# Reading a nanobody interface along a resolvase strand

A glutamine in one of the target's β-strands sat at the heart of this site, flanked by a hydrophobic loop and a nearby helix. The target was a resolvase/invertase-type recombinase catalytic domain-containing protein from Pseudomonadota, and the binder was a nanobody.

Target: MYGLLYGEYFMHVALYARVSTTRQADNDLSIPDQLRQLREWAAANGHLVIQEYVEPGASATDDKRPVFQQMISDAMMKPAAFEVIVIHSLSRFFRDGIEFGVYERKLAKNKVKVVSIT

Starting nanobody: EVQLLESGGGLVQAGDSLRLSCAASGRTSSTYDMGWFRQAPGKEREFVAAINLIIGRTYYADSVKGRFTISRDNAKNTVYLQMNSLKPEDTAIYYCAAGNKPIDVGGITESQFDYWGQGTQVTVSS

A model of the two together, with the target as the first chain:
């Protein structure tokens, strides 16, 4: 038997959500709908959401994403603030596959992984 | 269901230090974050500092970074605000706040907190 007790979860997770202002979104999913789906995924997997990161309406090509940068900084703490970053789709997290690979390798050095629910 | 009691306010001179305490009681097991807001006369209540009670991550308003430190004692259900190098513009009623869901790092606002204390007055004279 494993029941969820106070603070007893499989993993600590962070949720990242953003909107795009420079291109048509695949399904035009609102921030509340993104967060709802992410929270549902975490609960279904027995994980604890310990932090949410909502990016203001920056363009998809804008590298200034200050909330994203804060999330990466928190993920690289010793010990890491969370073990998994959960996002709705990779296009909301990375501009391209090269950028994804760079961040994935950086995060993996601190035992943090990225999960896309789509 | 959560009650918050602030203490430690008072009258001090510029340059002095002061430590505020906020004791939480009631159903505290679901509380994610605690923090401090302040309201000066004639101004809107503004964010000061917050701490995530699960991982200990702290957040500060730019106006207090380097001078104020938020900390916690989870065994006592208490959060502290150490205020150093106090200035007359720090004069305000300081409110403790607690929330039962994770805060949004992108913008920490009053609406993210569910429970509030009655406030404690801090007055900093020149």
């Amino acid at each position: 038997m494993y029941g969820l007790l106070y603070g007893e979860y499989f993993m600590h997770v962070a949720l990242y959500a953003r909107v795009s202002t420079t291109r048509q979104a695949d399904n035009d999913l609102s921030i509340p709908d993104q967060l709802r789906q992410l929270r549902e995924w975490a609960a279904a997997n027995g994980h604890l959401v310990i932090q949410e990161y909502v990016e203001p309406g920056a363009s998809a090509t804008d590298d200034k994403r200050p909330v994203f940068q804060q999330m990466i900084s928190d993920a690289m703490m010793k010990p890491a603030a969370f073990e998994v970053i959960v996002i709705h789709s990779l296009s909301r997290f990375f501009r391209d596959g090269i950028e994804f690979g760079v961040y994935e390798r950086k995060l993996a050095k601190n035992k943090v992984k990225v999960v896309s629910i789509t | 269901e959560v009650q918050l009691l602030e203490s430690g306010g008072g009258l001090v001179q510029a340059g002095d230090s002061l430590r505020l305490s906020c004791a939480a009681s009631g159903r505290t097991s679901s509380t994610y974050d605690m923090g401090w807001f302040r309201q000066a006369p004639g101004k809107e209540r503004e964010f000061v500092a917050a701490i995530n009670l699960i991982i200990g991550r702290t957040y500060y308003a730019d106006s207090v970074k380097g001078r104020f430190t938020i900390s916690r004692d989870n065994a006592k259900n208490t959060v502290y605000l150490q205020m150093n190098s106090l200035k007359p513009e720090d004069t305000a009623i300081y409110y403790c706040a607690a929330g039962n869901k994770p805060i949004d790092v992108g913008g920490i606002t009053e609406s993210q907190f569910d429970y509030w204390g009655q406030g404690t007055q801090v007055t900093v004279s020149s």

All structures, and all verdicts on whether binding rose, fell or held steady, came from computation rather than experiment. Numbering runs sequentially along each chain, not by an antibody scheme. Each trial added two nanobody mutations to the best design so far, called the reference.

## CDR3 and the target strand

Trial 1, I103E with G106S, scored below the reference. In CDR3, Ile103 had only grazed target Gln51 and Glu52, and Gly106 target Val54 and Val67. The variant could not be placed reliably, so its contacts were unknown, here as in every such case.

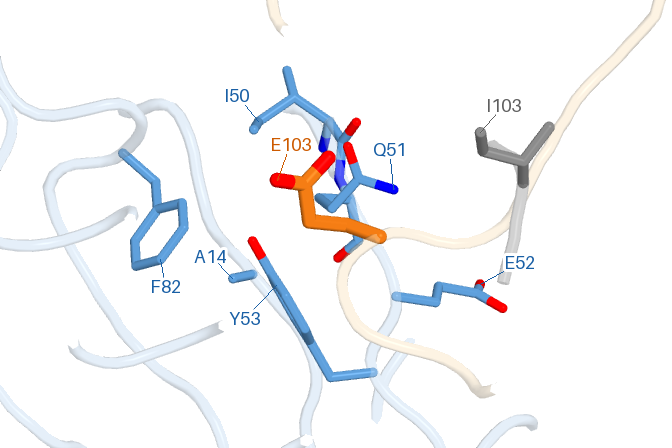
I103E overlaid on the earlier pose near target Gln51 and Glu52, with the old side chain gray, the new one orange and target residues blue. In every panel, a dashed line is a polar contact in that particular model; the text goes by what most predictions agree on, which may be fewer bonds.

Trial 2 paired N52A with I103K and was expected to reduce affinity. No dependable pose emerged. Alanine lacks the amide with which CDR2's Asn52 had hydrogen-bonded to the backbone of target Ile50, while lysine brought charge to a hydrophobic position.

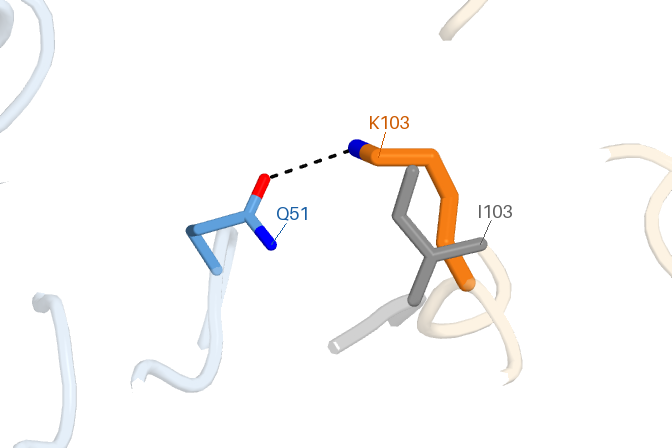
I103K beside target Gln51.

S29Q and G106E, in trial 3, scored below the reference, with an uncertain pose. Ser29 in CDR1 had no stable contact to lose. Glutamate may have been a poor neighbor for target Val54 and Val67, but the contacts did not settle it.

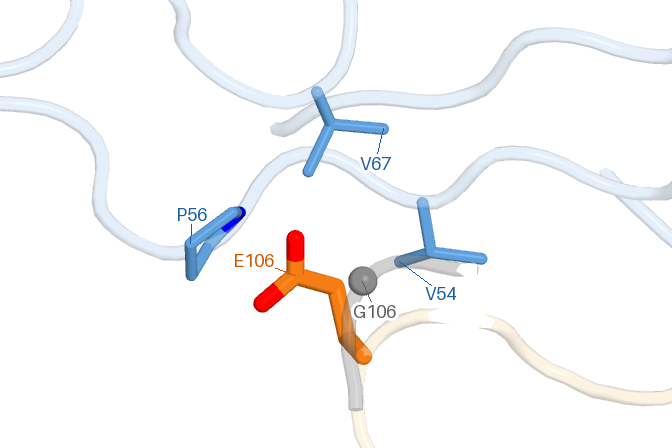
G106E near target Val54, Pro56 and Val67.

In trial 4, Y59W plus V105S lowered predicted affinity and left the docking unresolved. Tyr59 in CDR2 had hydrogen-bonded to target Gln51. Val105 had rested against target Gln51 and Tyr53 and paired its backbone with target Glu52. Serine offers less nonpolar surface and favors strand geometry less than valine, which may have mattered.

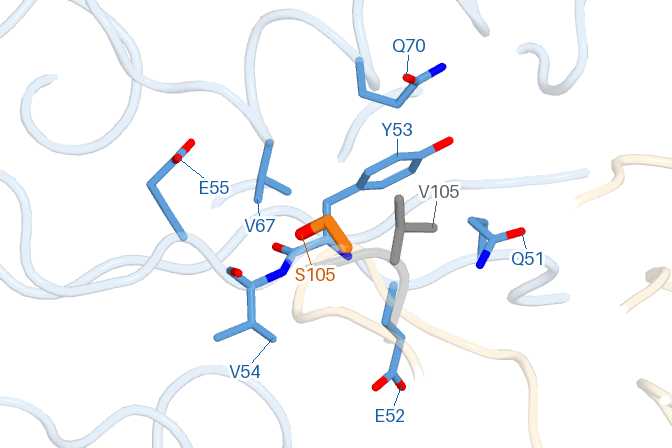
V105S overlaid on the earlier pose, near target Gln51, Glu52 and Tyr53.

## CDR1, CDR2 and the flanks of the strand

Trial 5 combined S29I and I55A and scored below the reference. No convincing complex was found. Ile55 in CDR2 had lain against target Ile50 and Ala81, a hydrophobic patch that alanine would probably fill less well.

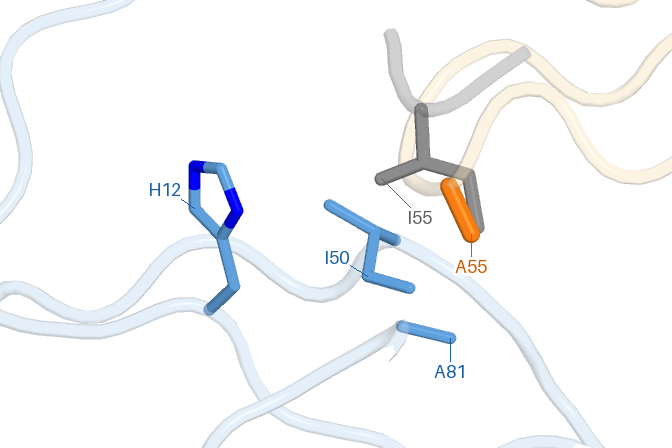
I55A overlaid on the earlier pose, near target Ile50 and Ala81.

R57G with I103R, trial 6, was expected to reduce affinity and also lacked a reliable pose. Glycine could replace neither Arg57's salt bridge to target Asp74 nor its packing against target Met77. This was also another losing variant with a charge at 103.

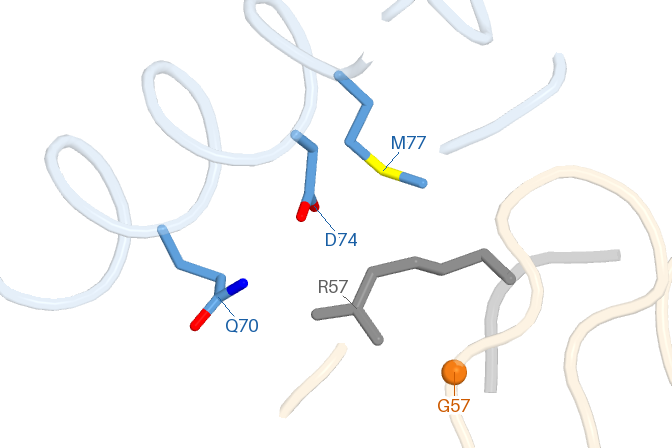
R57G near target Gln70, Asp74 and Met77.

Y32E and G106W scored below the reference in trial 7, without a settled placement. Tyr32 in CDR1 had leaned on target Leu48, an unpromising partner for glutamate. Tryptophan, meanwhile, may have crowded the space beside the strand.

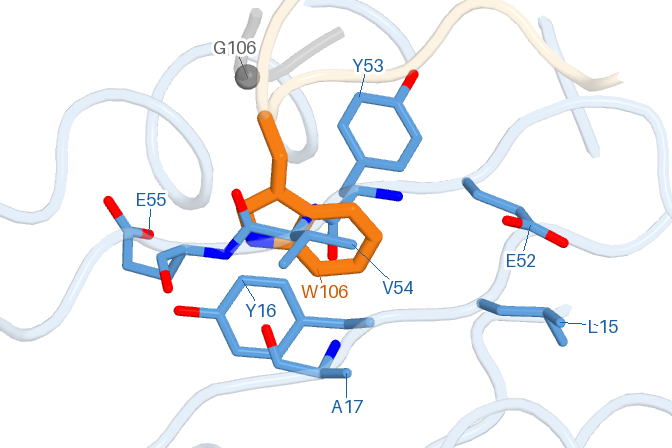
G106W overlaid on the earlier pose, near target Glu52, Tyr53 and Val54.

Trial 8, Y32M with D104E, scored far above the reference and replaced it. The pose shifted, and Met32 settled against target Ile50 where tyrosine had met Leu48. Asp104 had touched target Val54 and hydrogen-bonded to its backbone, whereas Glu104 only brushed target Val54 and Val67.

Nanobody Ile55 and Ile103 gained packing against target Gln51, and Lys101 gained a backbone hydrogen bond to it. Ile103 now also paired its backbone with target Glu52 and Val54. Nanobody Ile54 left target Leu48, Arg57 left target Met77, and Tyr59 lost its bond to target Gln51. The new seating may explain the gain, though neither mutation could be credited alone.

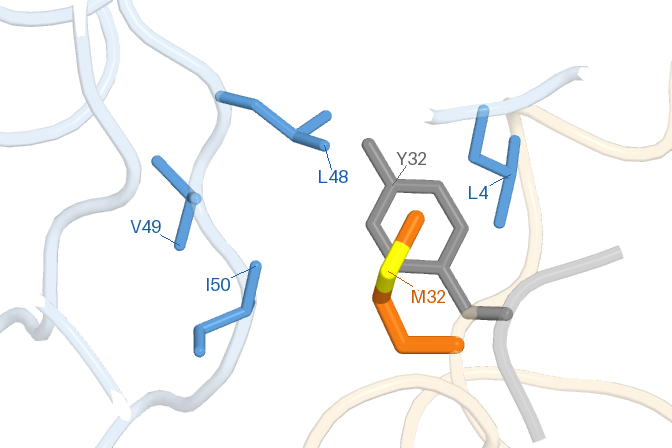
Y32M near target Leu48, Val49 and Ile50.

## The CDR3 tip and the CDR2 rim

Trial 9 introduced I103F and E104L, was expected to enhance affinity, and became the reference. The pose moved again. Phe103 gave up isoleucine's strand pairing and contact with target Tyr53, instead lying against target Gln51 with a backbone hydrogen bond. Leu104 packed against target Leu35 and Glu52, where an uncharged side chain plausibly fitted better than an acid.

Nanobody Arg57 gained hydrogen bonds to target Ser73 and packing against Asp74. Ile55 lost touch with target Ile50 and Gln51, and Lys101 lost its bond to the latter.

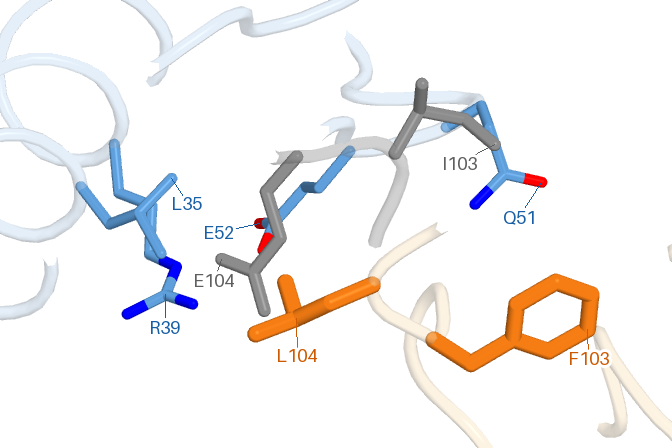
I103F and E104L, with the old binder overlaid on the new pose, near target Leu35, Arg39, Gln51 and Glu52.

I54L and I55T, in trial 10, scored far below the reference and yielded no trustworthy pose. Ile54 had skimmed target Ile50, and Ile55 had rested on target Ala81. Leucine changes the branching and threonine adds polarity, so this patch may be sensitive to both shape and hydrophobicity.

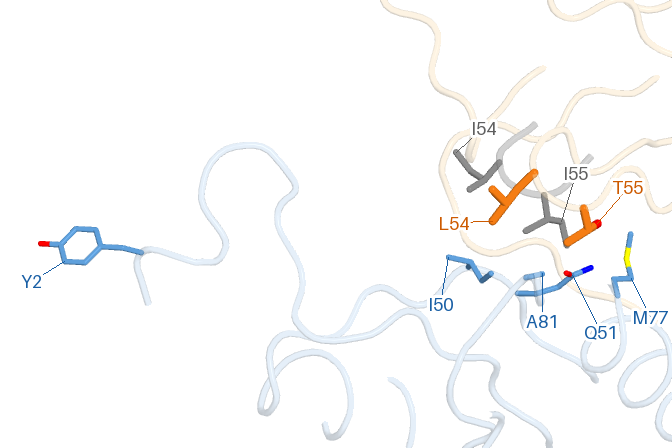
I54L and I55T near target Ile50, Met77 and Ala81.

Trial 11, I55M with Y59F, was expected to reduce affinity sharply. Its binding mode was undetermined. Flexible methionine may have fitted target Ala81 less well than isoleucine. Tyr59 had by then been packing against target Gln70 and hydrogen-bonding to Asp74. Phenylalanine cannot make that bond, but whether this mattered was unclear.

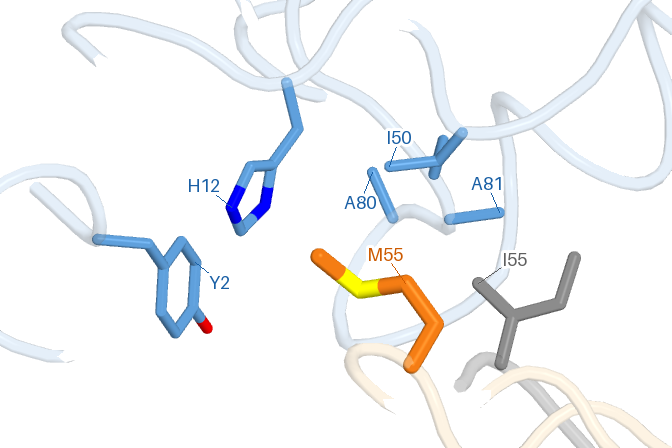
I55M near target Ile50, Ala80 and Ala81.

With N52F and V105Y, trial 12 fell far below the reference and could not be docked with confidence. Nanobody Asn52 had hydrogen-bonded to target Gln51 and the Ile50 backbone. Val105 had packed against target Gln51 and Tyr53 while pairing with the backbone of Glu52 and Val54. Aromatic rings may have been too bulky for these close contacts.

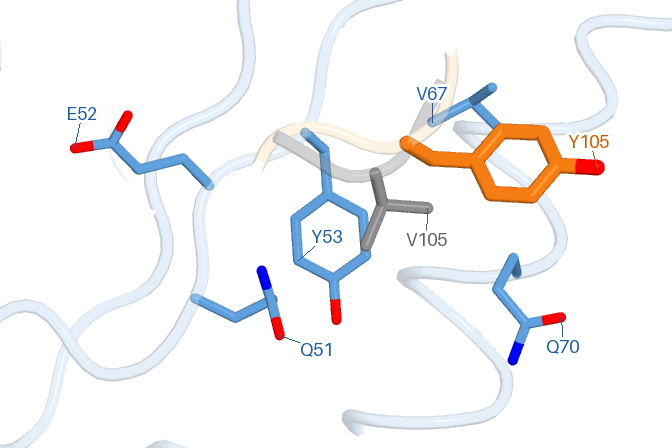
V105Y overlaid on the earlier pose, near target Gln51, Tyr53 and Val67.

## The helix contacts and the strand edge

Y59V and L104A, trial 13, scored above the reference and were carried forward. Val59 made no lasting contact, so tyrosine's bond to target Asp74 was dispensable in this combination. Ala104 kept touching target Glu52 but no longer reached Leu35.

Nanobody Ile55 regained target Gln51. Arg57 traded its bonds to target Ser73 and packing against Asp74 for packing against Gln70 and a hydrogen bond to its backbone, and it formed a salt bridge with Asp74. Removing the tyrosine ring may have made room for this arrangement.

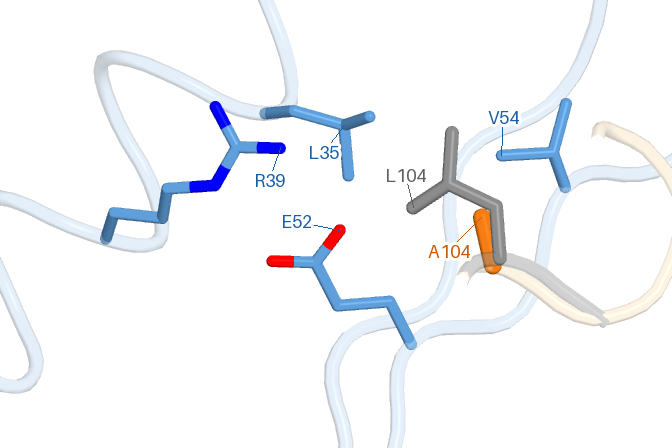
L104A near target Leu35, Glu52 and Val54.

Trial 14 joined N52S to A104L and scored far below the reference. Ser52 lost asparagine's hydrogen bonds and scarcely reached target Gln51. Leu104 touched target Leu35 and Val54 as well as Glu52, and Ile55 picked up target Asp74. However, nanobody Met32 left target Ile50, and Pro102 left target Val49 and Gln51. Since Leu104 had featured in an earlier improvement, the shorter side chain at 52 was the likelier cause.

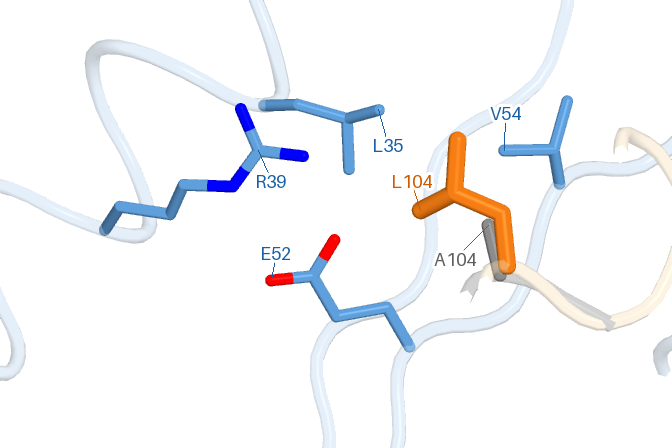
A104L near target Leu35, Glu52 and Val54.

P102D plus G106N was expected to reduce affinity greatly in trial 15, and no clear pose remained. Pro102 had nestled against target Val49, Ile50 and Gln51. Aspartate would put a charge on that largely nonpolar surface and remove proline's restraint on the loop. Asparagine added bulk where Gly106 had lightly met target Val54 and Val67.

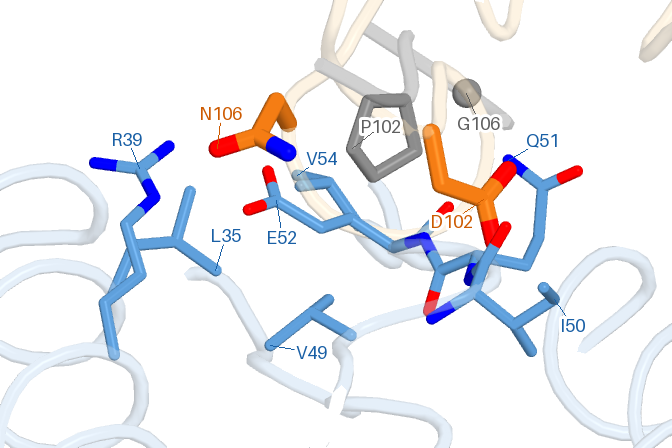
P102D and G106N overlaid on the earlier pose, near target Val49, Ile50, Gln51 and Val54.

Trial 16, R57Y with F103Y, scored far below the reference, its placement again uncertain. Tyrosine could not reproduce Arg57's salt bridge to target Asp74, and its contacts with target Gln70 were also at stake. Phe103's bond to target Gln51 involved its backbone, which tyrosine shares, so position 57 looked the more probable problem.

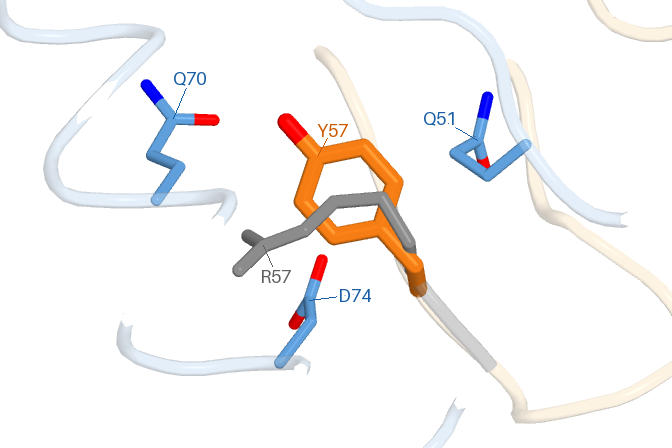
R57Y overlaid on the earlier pose, near target Gln51, Gln70 and Asp74.

For I54V and G106F, in trial 17, predicted affinity dropped steeply. The shorter Val54 of the nanobody only grazed target Ile50, where isoleucine had packed. Phe106 gained contact with target Val54 and Pro56, but nanobody Val105 lost its backbone pairing with target Val54. The ring may have pried CDR3 away from the strand.

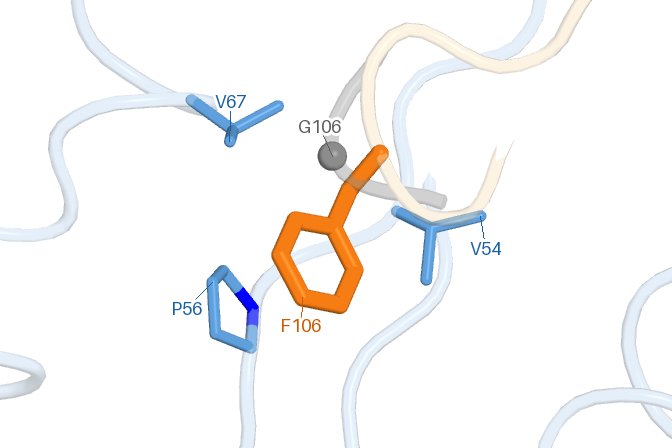
G106F near target Val54, Pro56 and Val67.

## The whole interface

The best design came from trial 13. It carried Y32M, Y59V, I103F and D104A relative to the start, scored far above it, and had a confidently predicted interface.

Final nanobody: EVQLLESGGGLVQAGDSLRLSCAASGRTSSTMDMGWFRQAPGKEREFVAAINLIIGRTVYADSVKGRFTISRDNAKNTVYLQMNSLKPEDTAIYYCAAGNKPFAVGGITESQFDYWGQGTQVTVSS

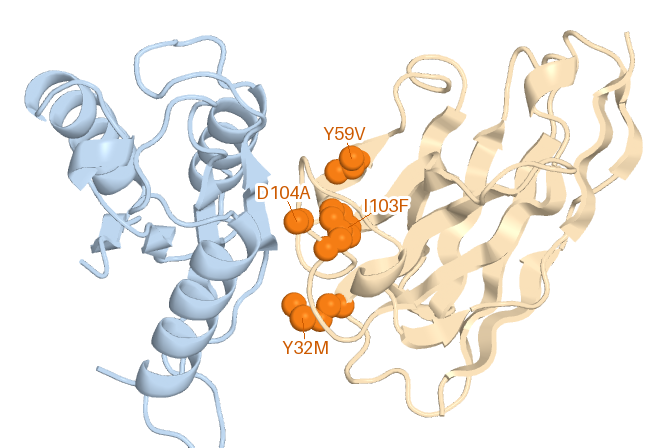
The final complex, with the target pale blue, the nanobody pale orange and side chains that differ from the start as orange spheres.

Because mutations came in pairs, the preferences at single positions remain inferences. Along the target strand, the predictions favored compact, β-branched Val105, which paired with the backbone of target Glu52 and Val54 and packed against Gln51, Tyr53 and Val67. Beside it, they favored hydrophobic Phe103 at target Gln51, uncharged Ala104 at target Glu52, and glycine at 106.

Around target Val49, Ile50 and Ala81, they favored a closely fitted nonpolar surface from nanobody Met32, Ile54, Ile55 and Pro102. The polar anchors were the amide of nanobody Asn52, bonded to target Gln51 and the Ile50 backbone, and the positive charge of Arg57 at target Asp74. Position 59 did not need to touch the target.

The predictions argued against charge at 102 or 103, acid at 32, any side chain tried at 106, and replacing Asn52, Arg57, Val105 or either CDR2 isoleucine. Extra contacts that came with a loss of strand pairing or of the Asn52 bonds were not expected to improve affinity.